Substitutions in a nanobody directed at the trigger factor PPIase domain

The starting design is a 126-residue nanobody modelled against the FKBP-type PPIase domain of Aquifex aeolicus trigger factor. All structures and outcomes here are computed predictions, with nothing measured in the laboratory.

Target: GDMLVVEYEVEEIGGEGEKVKQETSVILGQGMLRPEVEEALKGKKVGEEVELKELPLYDQEGKEVGKVNIKIKIKEIKKKVLP

Starting design: EVQLLESGGGEVQPGGSLRLSCAASGFTIRNYIMSWYRQAPGKQREWVSTILGSGSTSYAESVKGRFTISRDNAKNTLYLQMSSLRAEDTAVYYCAAQDYAVLYRNPYSEESYQYWGQGTLVTVKP

Modelled complex:
């Protein structure tokens, strides 16, 4: 799938930390993204922003340990480059 | 430059206590998910404990009730207070950090952690 360069901002519910925007690259269609995130990014264009609220966080034993709100802005879309 | 530096390891008798420290530089630990992992000789590295930016904590069942994760945000330092130590707690203990890699299906998996310390050895005598 396409590679998206996104800027995202995470707010942990109950957190006291400063919201810091982060930039990363994600690849759609490889099963690595949370389903909610992948669905929200499908069909979006550069400059569009999506918001996901109250997403659960789980520890490695499957217990919910917190929740986050995420705001994602699409900065760049790069088409898949085949070898 | 991001660095995590563990200290406080050593030898201890069964039932004893140790406090591990992890001094962080190059980032503010309050904004990160911080964890302790450990690796015994010949075994895979395993998760021990996590503290979120909110202060919420979680523990592997094998250490619950015996270990306490905490942090001092003013000193930018993560701690692991270990008590009631057992021989099976013998391992190299690692501090790890991630910047809320929450877009991914498994944000707490070992692969989601971007920064790792060098480790500090804890030996619990048989």
């Amino acid at each position: 799938g396409d590679m998206l360069v996104v800027e995202y901002e995470v707010e942990e519910i109950g957190g006291e930390g400063e919201k810091v925007k982060q930039e990363t690259s994600v690849i759609l269609g490889q099963g690595m993204l949370r389903p909610e995130v992948e669905e929200a990014l499908k069909g979006k264009k550069v400059g569009e922003e999506v918001e996901l609220k109250e997403l659960p966080l789980y520890d490695q034993e499957g217990k919910e340990v917190g929740k986050v709100n995420i705001k994602i802005k699409i900065k760049e879309i790069k088409k898949k480059v085949l070898p | 430059e991001v660095q995590l530096l563990e200290s406080g390891g050593g030898e201890v008798q069964p039932g004893g206590s140790l406090r591990l420290s992890c001094a962080a530089s190059g980032f503010t630990i309050r904004n990160y998910i911080m964890s302790w992992y450990r690796q015994a000789p010949g075994k895979q590295r395993e998760w021990v404990s996590t503290i979120l930016g909110s202060g919420s904590t979680s523990y592997a069942e094998s250490v619950k009730g015996r270990f306490t994760i905490s942090r001092d945000n003013a000193k930018n330092t993560l701690y692991l207070q270990m008590s009631s130590l057992r021989a099976e707690d013998t391992a190299v203990y690692y501090c790890a950090a991630q910047d809320y890699a929450v877009l991914y299906r498994n944000p707490y998996s070992e692969e989601s952690y971007q920064y790792w310390g060098q480790g500090t050895l804890v030996t619990v005598k048989p």

Numbering is sequential along each chain rather than by an antibody scheme, and residues belong to the binder unless assigned to the target. CDR3 lays Y100, V102, L103 and Y104 across a largely hydrophobic surface that includes target Y8, V10, M32, L33 and I70. CDR2 gathers around target E12, while CDR1 reaches target G17 and E18. Framework residues Y37 and W47, together with Y108, meet the target loop around Q60. This design is the first baseline, the best design so far, from which each variant is made.

Variant 1. Against the baseline, N31M with R105K is predicted to leave a poorer binder. In the baseline, N31 hydrogen-bonds to the backbone of target E18, and R105 to the backbone of target G31 and M32. The variant cannot be placed reliably, so its contacts cannot explain the loss or assign it to either substitution.

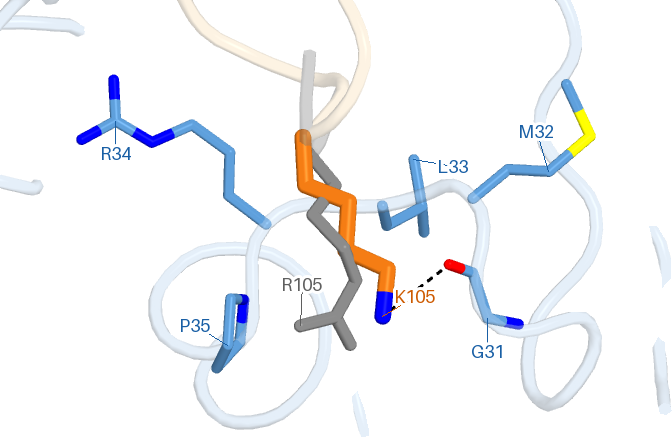
R105K near target G31, M32 and P35, with the old side chain in gray, the new one in orange and target residues in blue. Dashes in these pictures mark polar contacts in a single prediction; the description keeps to bonds found in a majority of the models.

Variant 2. The binder bearing S56G, A101P and Y108N is predicted to perform much like the baseline, which is retained. G56 loses the hydrogen bond to the backbone of target V65, and P101 gives up a marginal contact with target Y8. N108 packs against target D59 and Q60 instead of L57 and Y58, keeping its backbone hydrogen bond to target Q60. The three original side chains seem dispensable, although opposing effects could cancel.

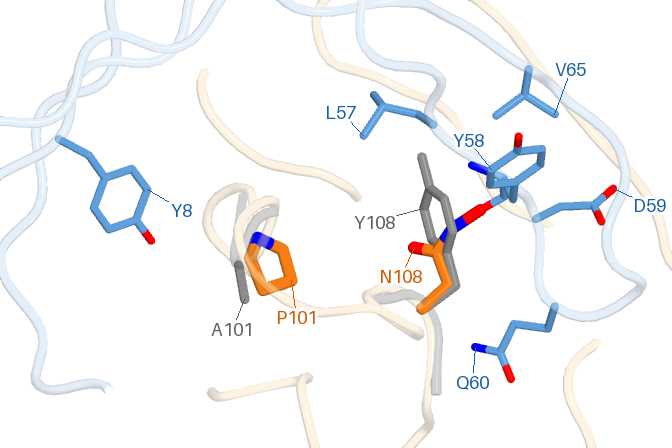
Y108N and A101P with target Y8, L57, Y58, D59 and Q60.

Variant 3. In the presence of N31M and D99R, modelled binding appears enhanced. M31 trades a hydrogen bond for packing against target G17 and E18. R99 keeps the aspartate's backbone hydrogen bond and packing with target Q22. Replacing a negative charge with a positive one may suit this glutamate-rich target, although R99 forms no salt bridge. Both substitutions enter the baseline.

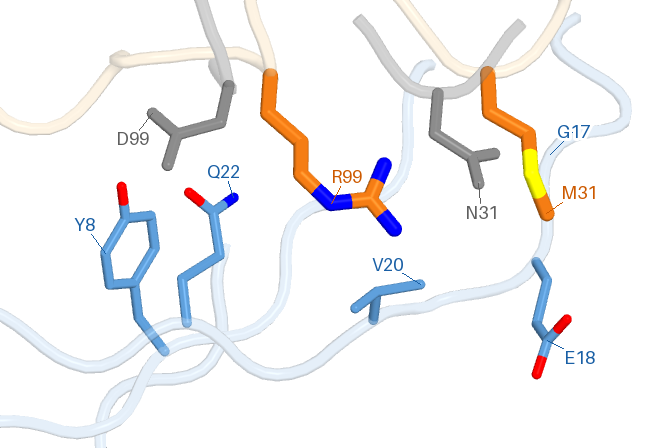
D99R and N31M with target G17, E18, V20 and Q22.

Variant 4. Once S58H, R99M and Y104Q are introduced, the predicted interaction weakens sharply. Y104 lies against target V26, M32 and L33, whereas the polar Q104 only grazes that region. M99 keeps the contacts with target Q22 but lacks the charge, and H58 engages target V65 instead of D59. Lost hydrophobic packing and lost charge are both plausible causes.

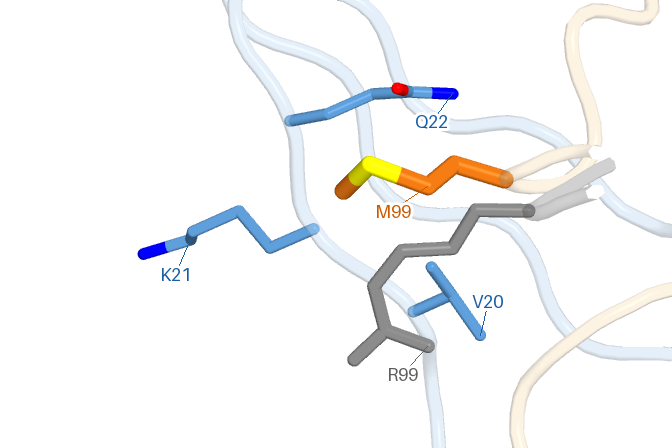
R99M beside target V20, K21 and Q22.

Variant 5. S54E leaves the nanobody a far weaker binder in the prediction. S54 hydrogen-bonds to target E12 through both backbone and side chain, and the variant finds no dependable placement. Glutamate probably brings too much bulk and a repelling charge next to the target carboxylate.

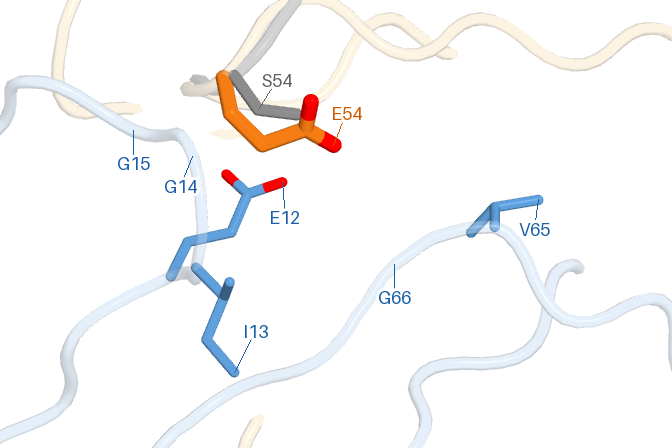
S54E, with the variant laid onto the earlier design's pose, near target E12, G14 and V65.

Variant 6. Against the baseline, R105K is predicted to leave binding essentially unchanged, and it is not adopted here. Lysine preserves the charge and the hydrogen bonds to target G31 and M32. This variant differs from variant 1 only by D99R yet fares better, which points to a benefit from that substitution.

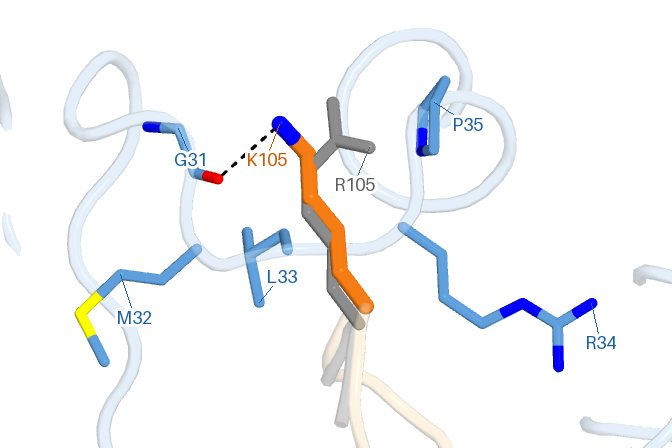
R105K beside target G31, M32, L33 and P35.

Variant 7. The binder bearing G53K falls far below the baseline in predicted binding. The G53 backbone hydrogen-bonds to target E12, and with lysine no convincing complex emerges. Although a positive charge might complement target E12, the loop may need the small size or backbone freedom of glycine.

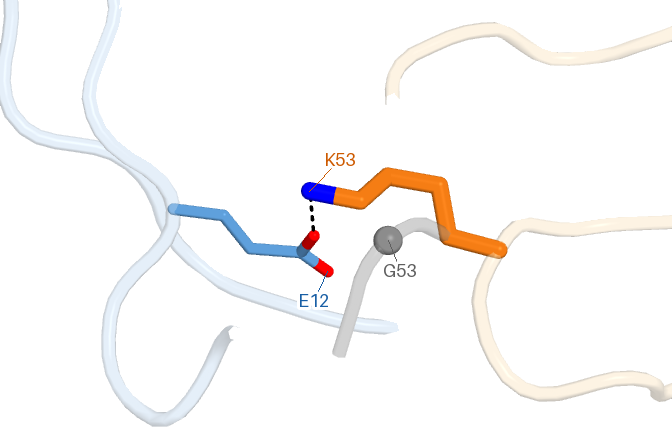
G53K beside target E12.

Variant 8. With S58A and Y59M present, computed binding appears largely unaffected, and the baseline stands. A58 rests against target D59 as serine does, and M59, like tyrosine, only brushes target E61. The hydrogen bond from S56 to target V65 disappears, again without evident cost.

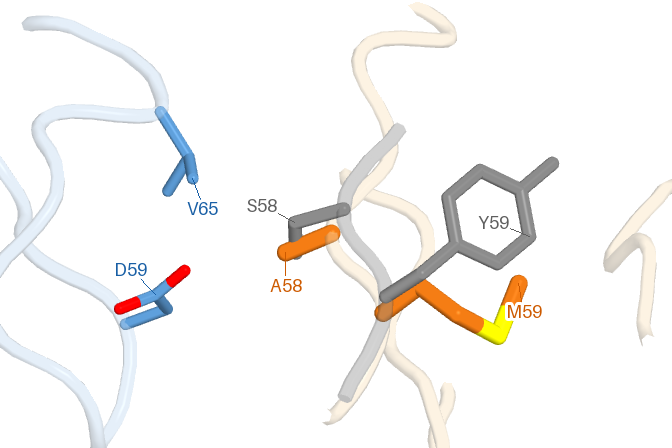
S58A and Y59M with target D59 and V65.

Variant 9. Once Y104F is introduced, the modelled interaction persists at about the same strength, and tyrosine is retained. Phenylalanine covers the same target residues, V26, M32 and L33. The ring therefore seems to supply the packing, with the hydroxyl adding little.

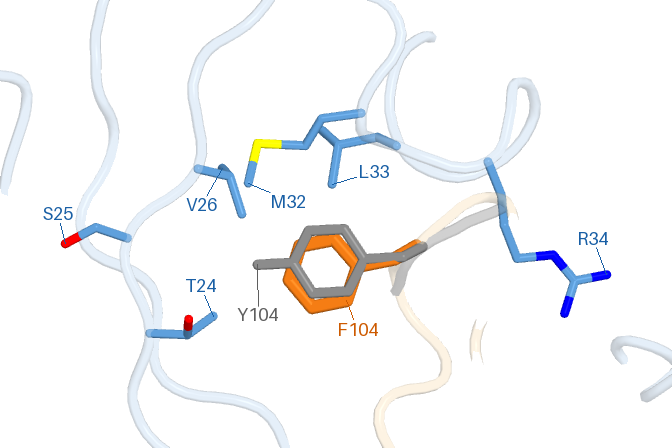
Y104F beside target V26, M32 and L33.

Variant 10. G53R, Y100F and L103R leave a much weaker predicted binder. It has no reliable placement, so only the baseline contacts offer clues. G53R replaces the glycine next to target E12, and Y100F removes the hydroxyl available to bond with that same residue. L103R puts a charge where leucine nestles among target Y8, V37, I70 and I72. Any of the three could contribute.

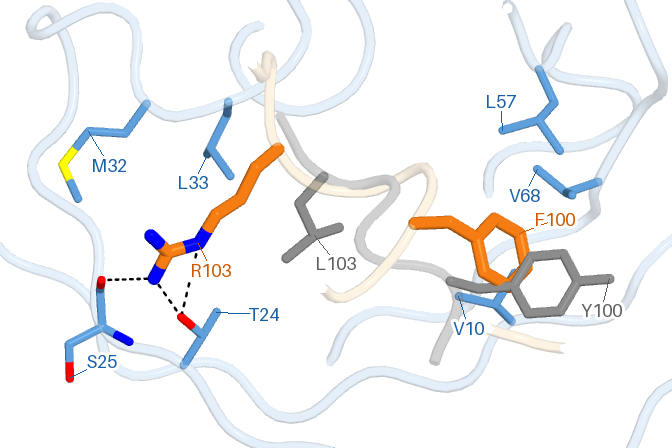
L103R and Y100F with target V10, M32, L33, L57 and V68.

Variant 11. Against the baseline, G53Q is predicted to give a far poorer binder. Q53 loses the backbone hydrogen bond to target E12 and makes no lasting contact of its own. Farther away, Y37 loses its bond to target Q60, and W47 its packing with target D59 and E61. Since neutral and charged replacements both fare badly, a large side chain here probably disturbs how the whole binder sits.

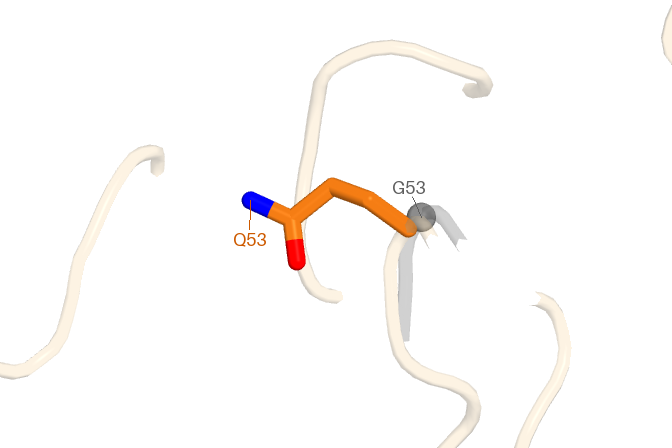
G53Q, with the old binder laid onto the new pose and no target residue near enough to be drawn.

Variant 12. The binder bearing L52Y, Y104P and Y108I is predicted to underperform the baseline by a wide margin. In the baseline, L52 contacts target E12 and V65, Y104 covers the patch around target M32, and Y108 lies along target Y58 to Q60. Proline removes a ring and may distort CDR3, but the variant's position is uncertain and no single cause can be identified.

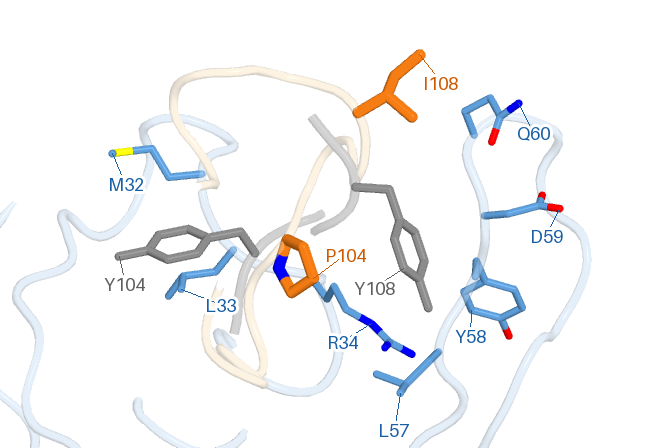
Y104P and Y108I with target M32, L33, Y58, D59 and Q60.

Variant 13. In the presence of Y100I, modelled binding appears greatly diminished. Y100 packs against target V10, E12, L57 and V68 and hydrogen-bonds to target E12, whereas the variant yields no well-defined complex. Hydrophobicity alone seems insufficient, as the shorter, branched isoleucine offers neither the reach of the ring nor its hydroxyl.

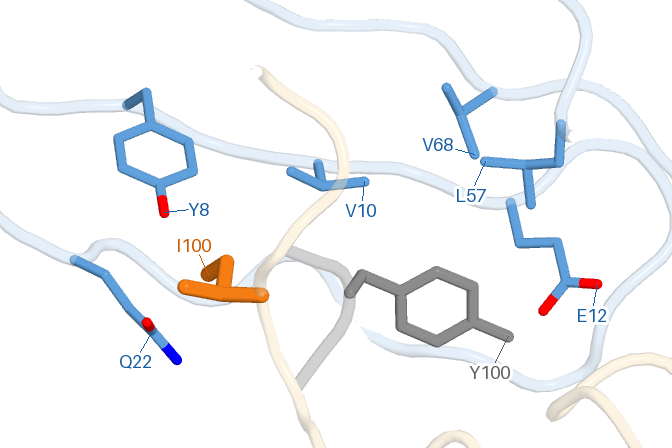
Y100I with target V10, E12, L57 and V68.

Variant 14. Once Y100K and R105Y are introduced, the predicted interaction weakens severely. The binder cannot be positioned with confidence. Lysine replaces the ring lying on target V10 and L57, and tyrosine replaces an arginine that bonds to the target backbone at G31 and L33. Variant 13 suggests that losing Y100 could suffice, leaving the effect of R105Y unknown.

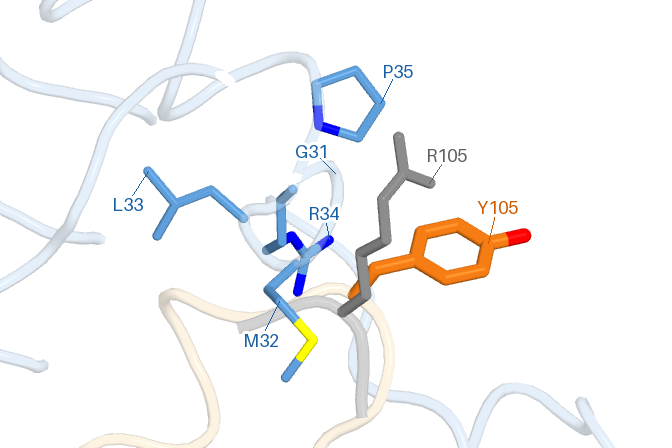
R105Y beside target G31, M32, L33 and P35.

Variant 15. Y108F leaves the nanobody a stronger predicted binder and joins the baseline. F108 keeps the backbone hydrogen bond to target Q60, and its packing now takes in target L57 and V65. Without the hydroxyl, the ring may settle more readily against these nonpolar residues. Elsewhere, R30 gains a salt bridge with target E18, and Y100 a backbone hydrogen bond to target Q22.

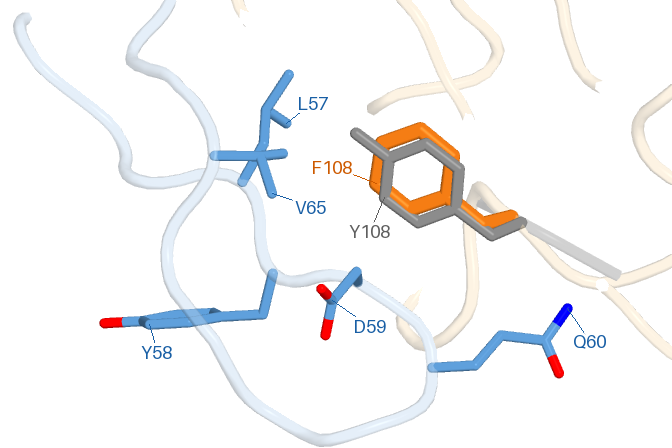
Y108F with target L57, Y58, D59, Q60 and V65.

Variant 16. Against the baseline, S56V, R105K and F108L are predicted to give a better binder, and all three are carried forward. V56 remains peripheral, K105 adds a hydrogen bond to the backbone of target G31, and L108 loses the ring's packing while still bonding to target Q60. Binder E61 gains a salt bridge with target K63, and V102 packs against target Y8. With contacts both gained and lost, the source of the improvement is unclear.

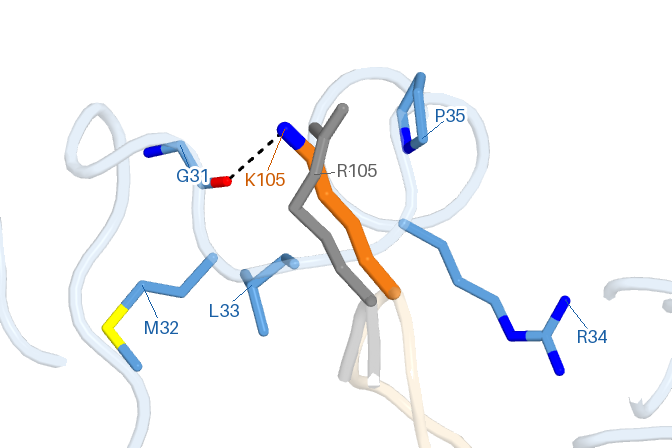
R105K with target G31, M32, L33 and P35.

Variant 17. The binder bearing R30E and L52Y is predicted to perform far below the baseline. E30 loses the salt bridge with target E18 and brings a negative charge toward an acidic loop. Y52 packs against target L57 and V65 instead of E12, and the salt bridge between binder E61 and target K63 also disappears. The charge reversal, the larger ring or both may be responsible.

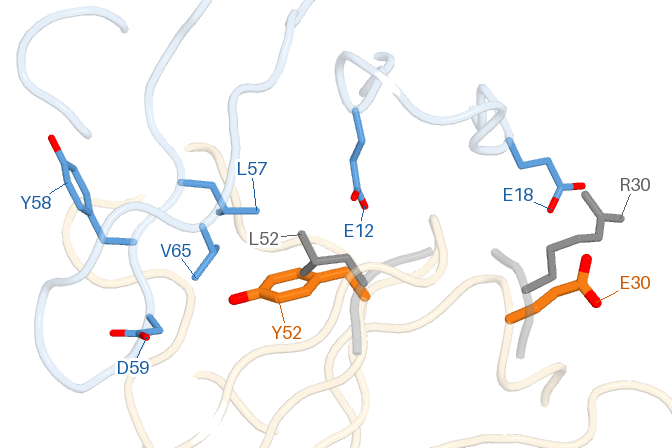
L52Y and R30E with target E12, E18, L57 and V65.

The best design overall is variant 16, which carries N31M, S56V, D99R, R105K and Y108L relative to the start. It is predicted to bind far better than the starting design, and its interface is modelled with confidence.

Final design: EVQLLESGGGEVQPGGSLRLSCAASGFTIRMYIMSWYRQAPGKQREWVSTILGSGVTSYAESVKGRFTISRDNAKNTLYLQMSSLRAEDTAVYYCAAQRYAVLYKNPLSEESYQYWGQGTLVTVKP

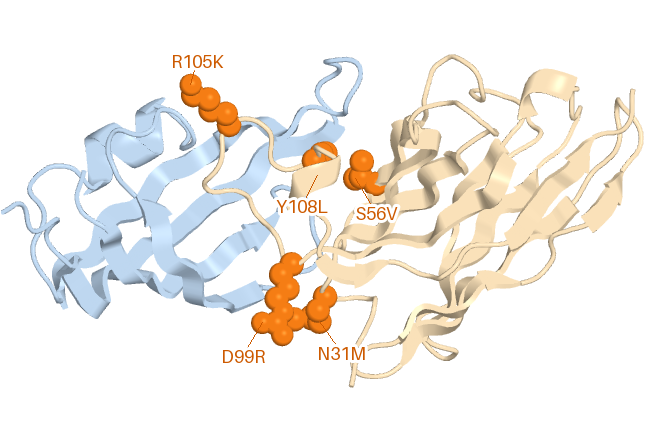
The whole final complex, with the target in pale blue, the binder in pale orange and side chains that differ from the start as orange spheres.

For this target, the predictions favor a hydrophobic CDR3 bordered by hydrogen bonds. Tyrosine suits position 100, where it both packs against target V10 and bonds to target E12. Aliphatic V102 and L103 cover the surface around target Y8 and I70, although neither is varied alone. Position 104 accepts tyrosine or phenylalanine against target M32 and L33. In CDR2, the favored residues near target E12 are glycine at 53, a small hydrogen-bonding serine at 54 and, less certainly, leucine at 52. Framework Y37 and W47 hold the target loop around Q60.

Around this core, the predictions favor arginine over aspartate at 99, accept arginine or lysine at 105, and are consistent with a positive residue at 30 facing target E18. Position 108 bonds to target Q60 through its backbone, and the best designs carry phenylalanine or leucine there, while positions 56 and 59 appear tolerant. The clearest changes to avoid are large side chains at 53, glutamate at 54 and loss of the ring at 100. Evidence from combined substitutions also cautions against an acid at 30, tyrosine at 52, a charge at 103 and a nonaromatic residue at 104.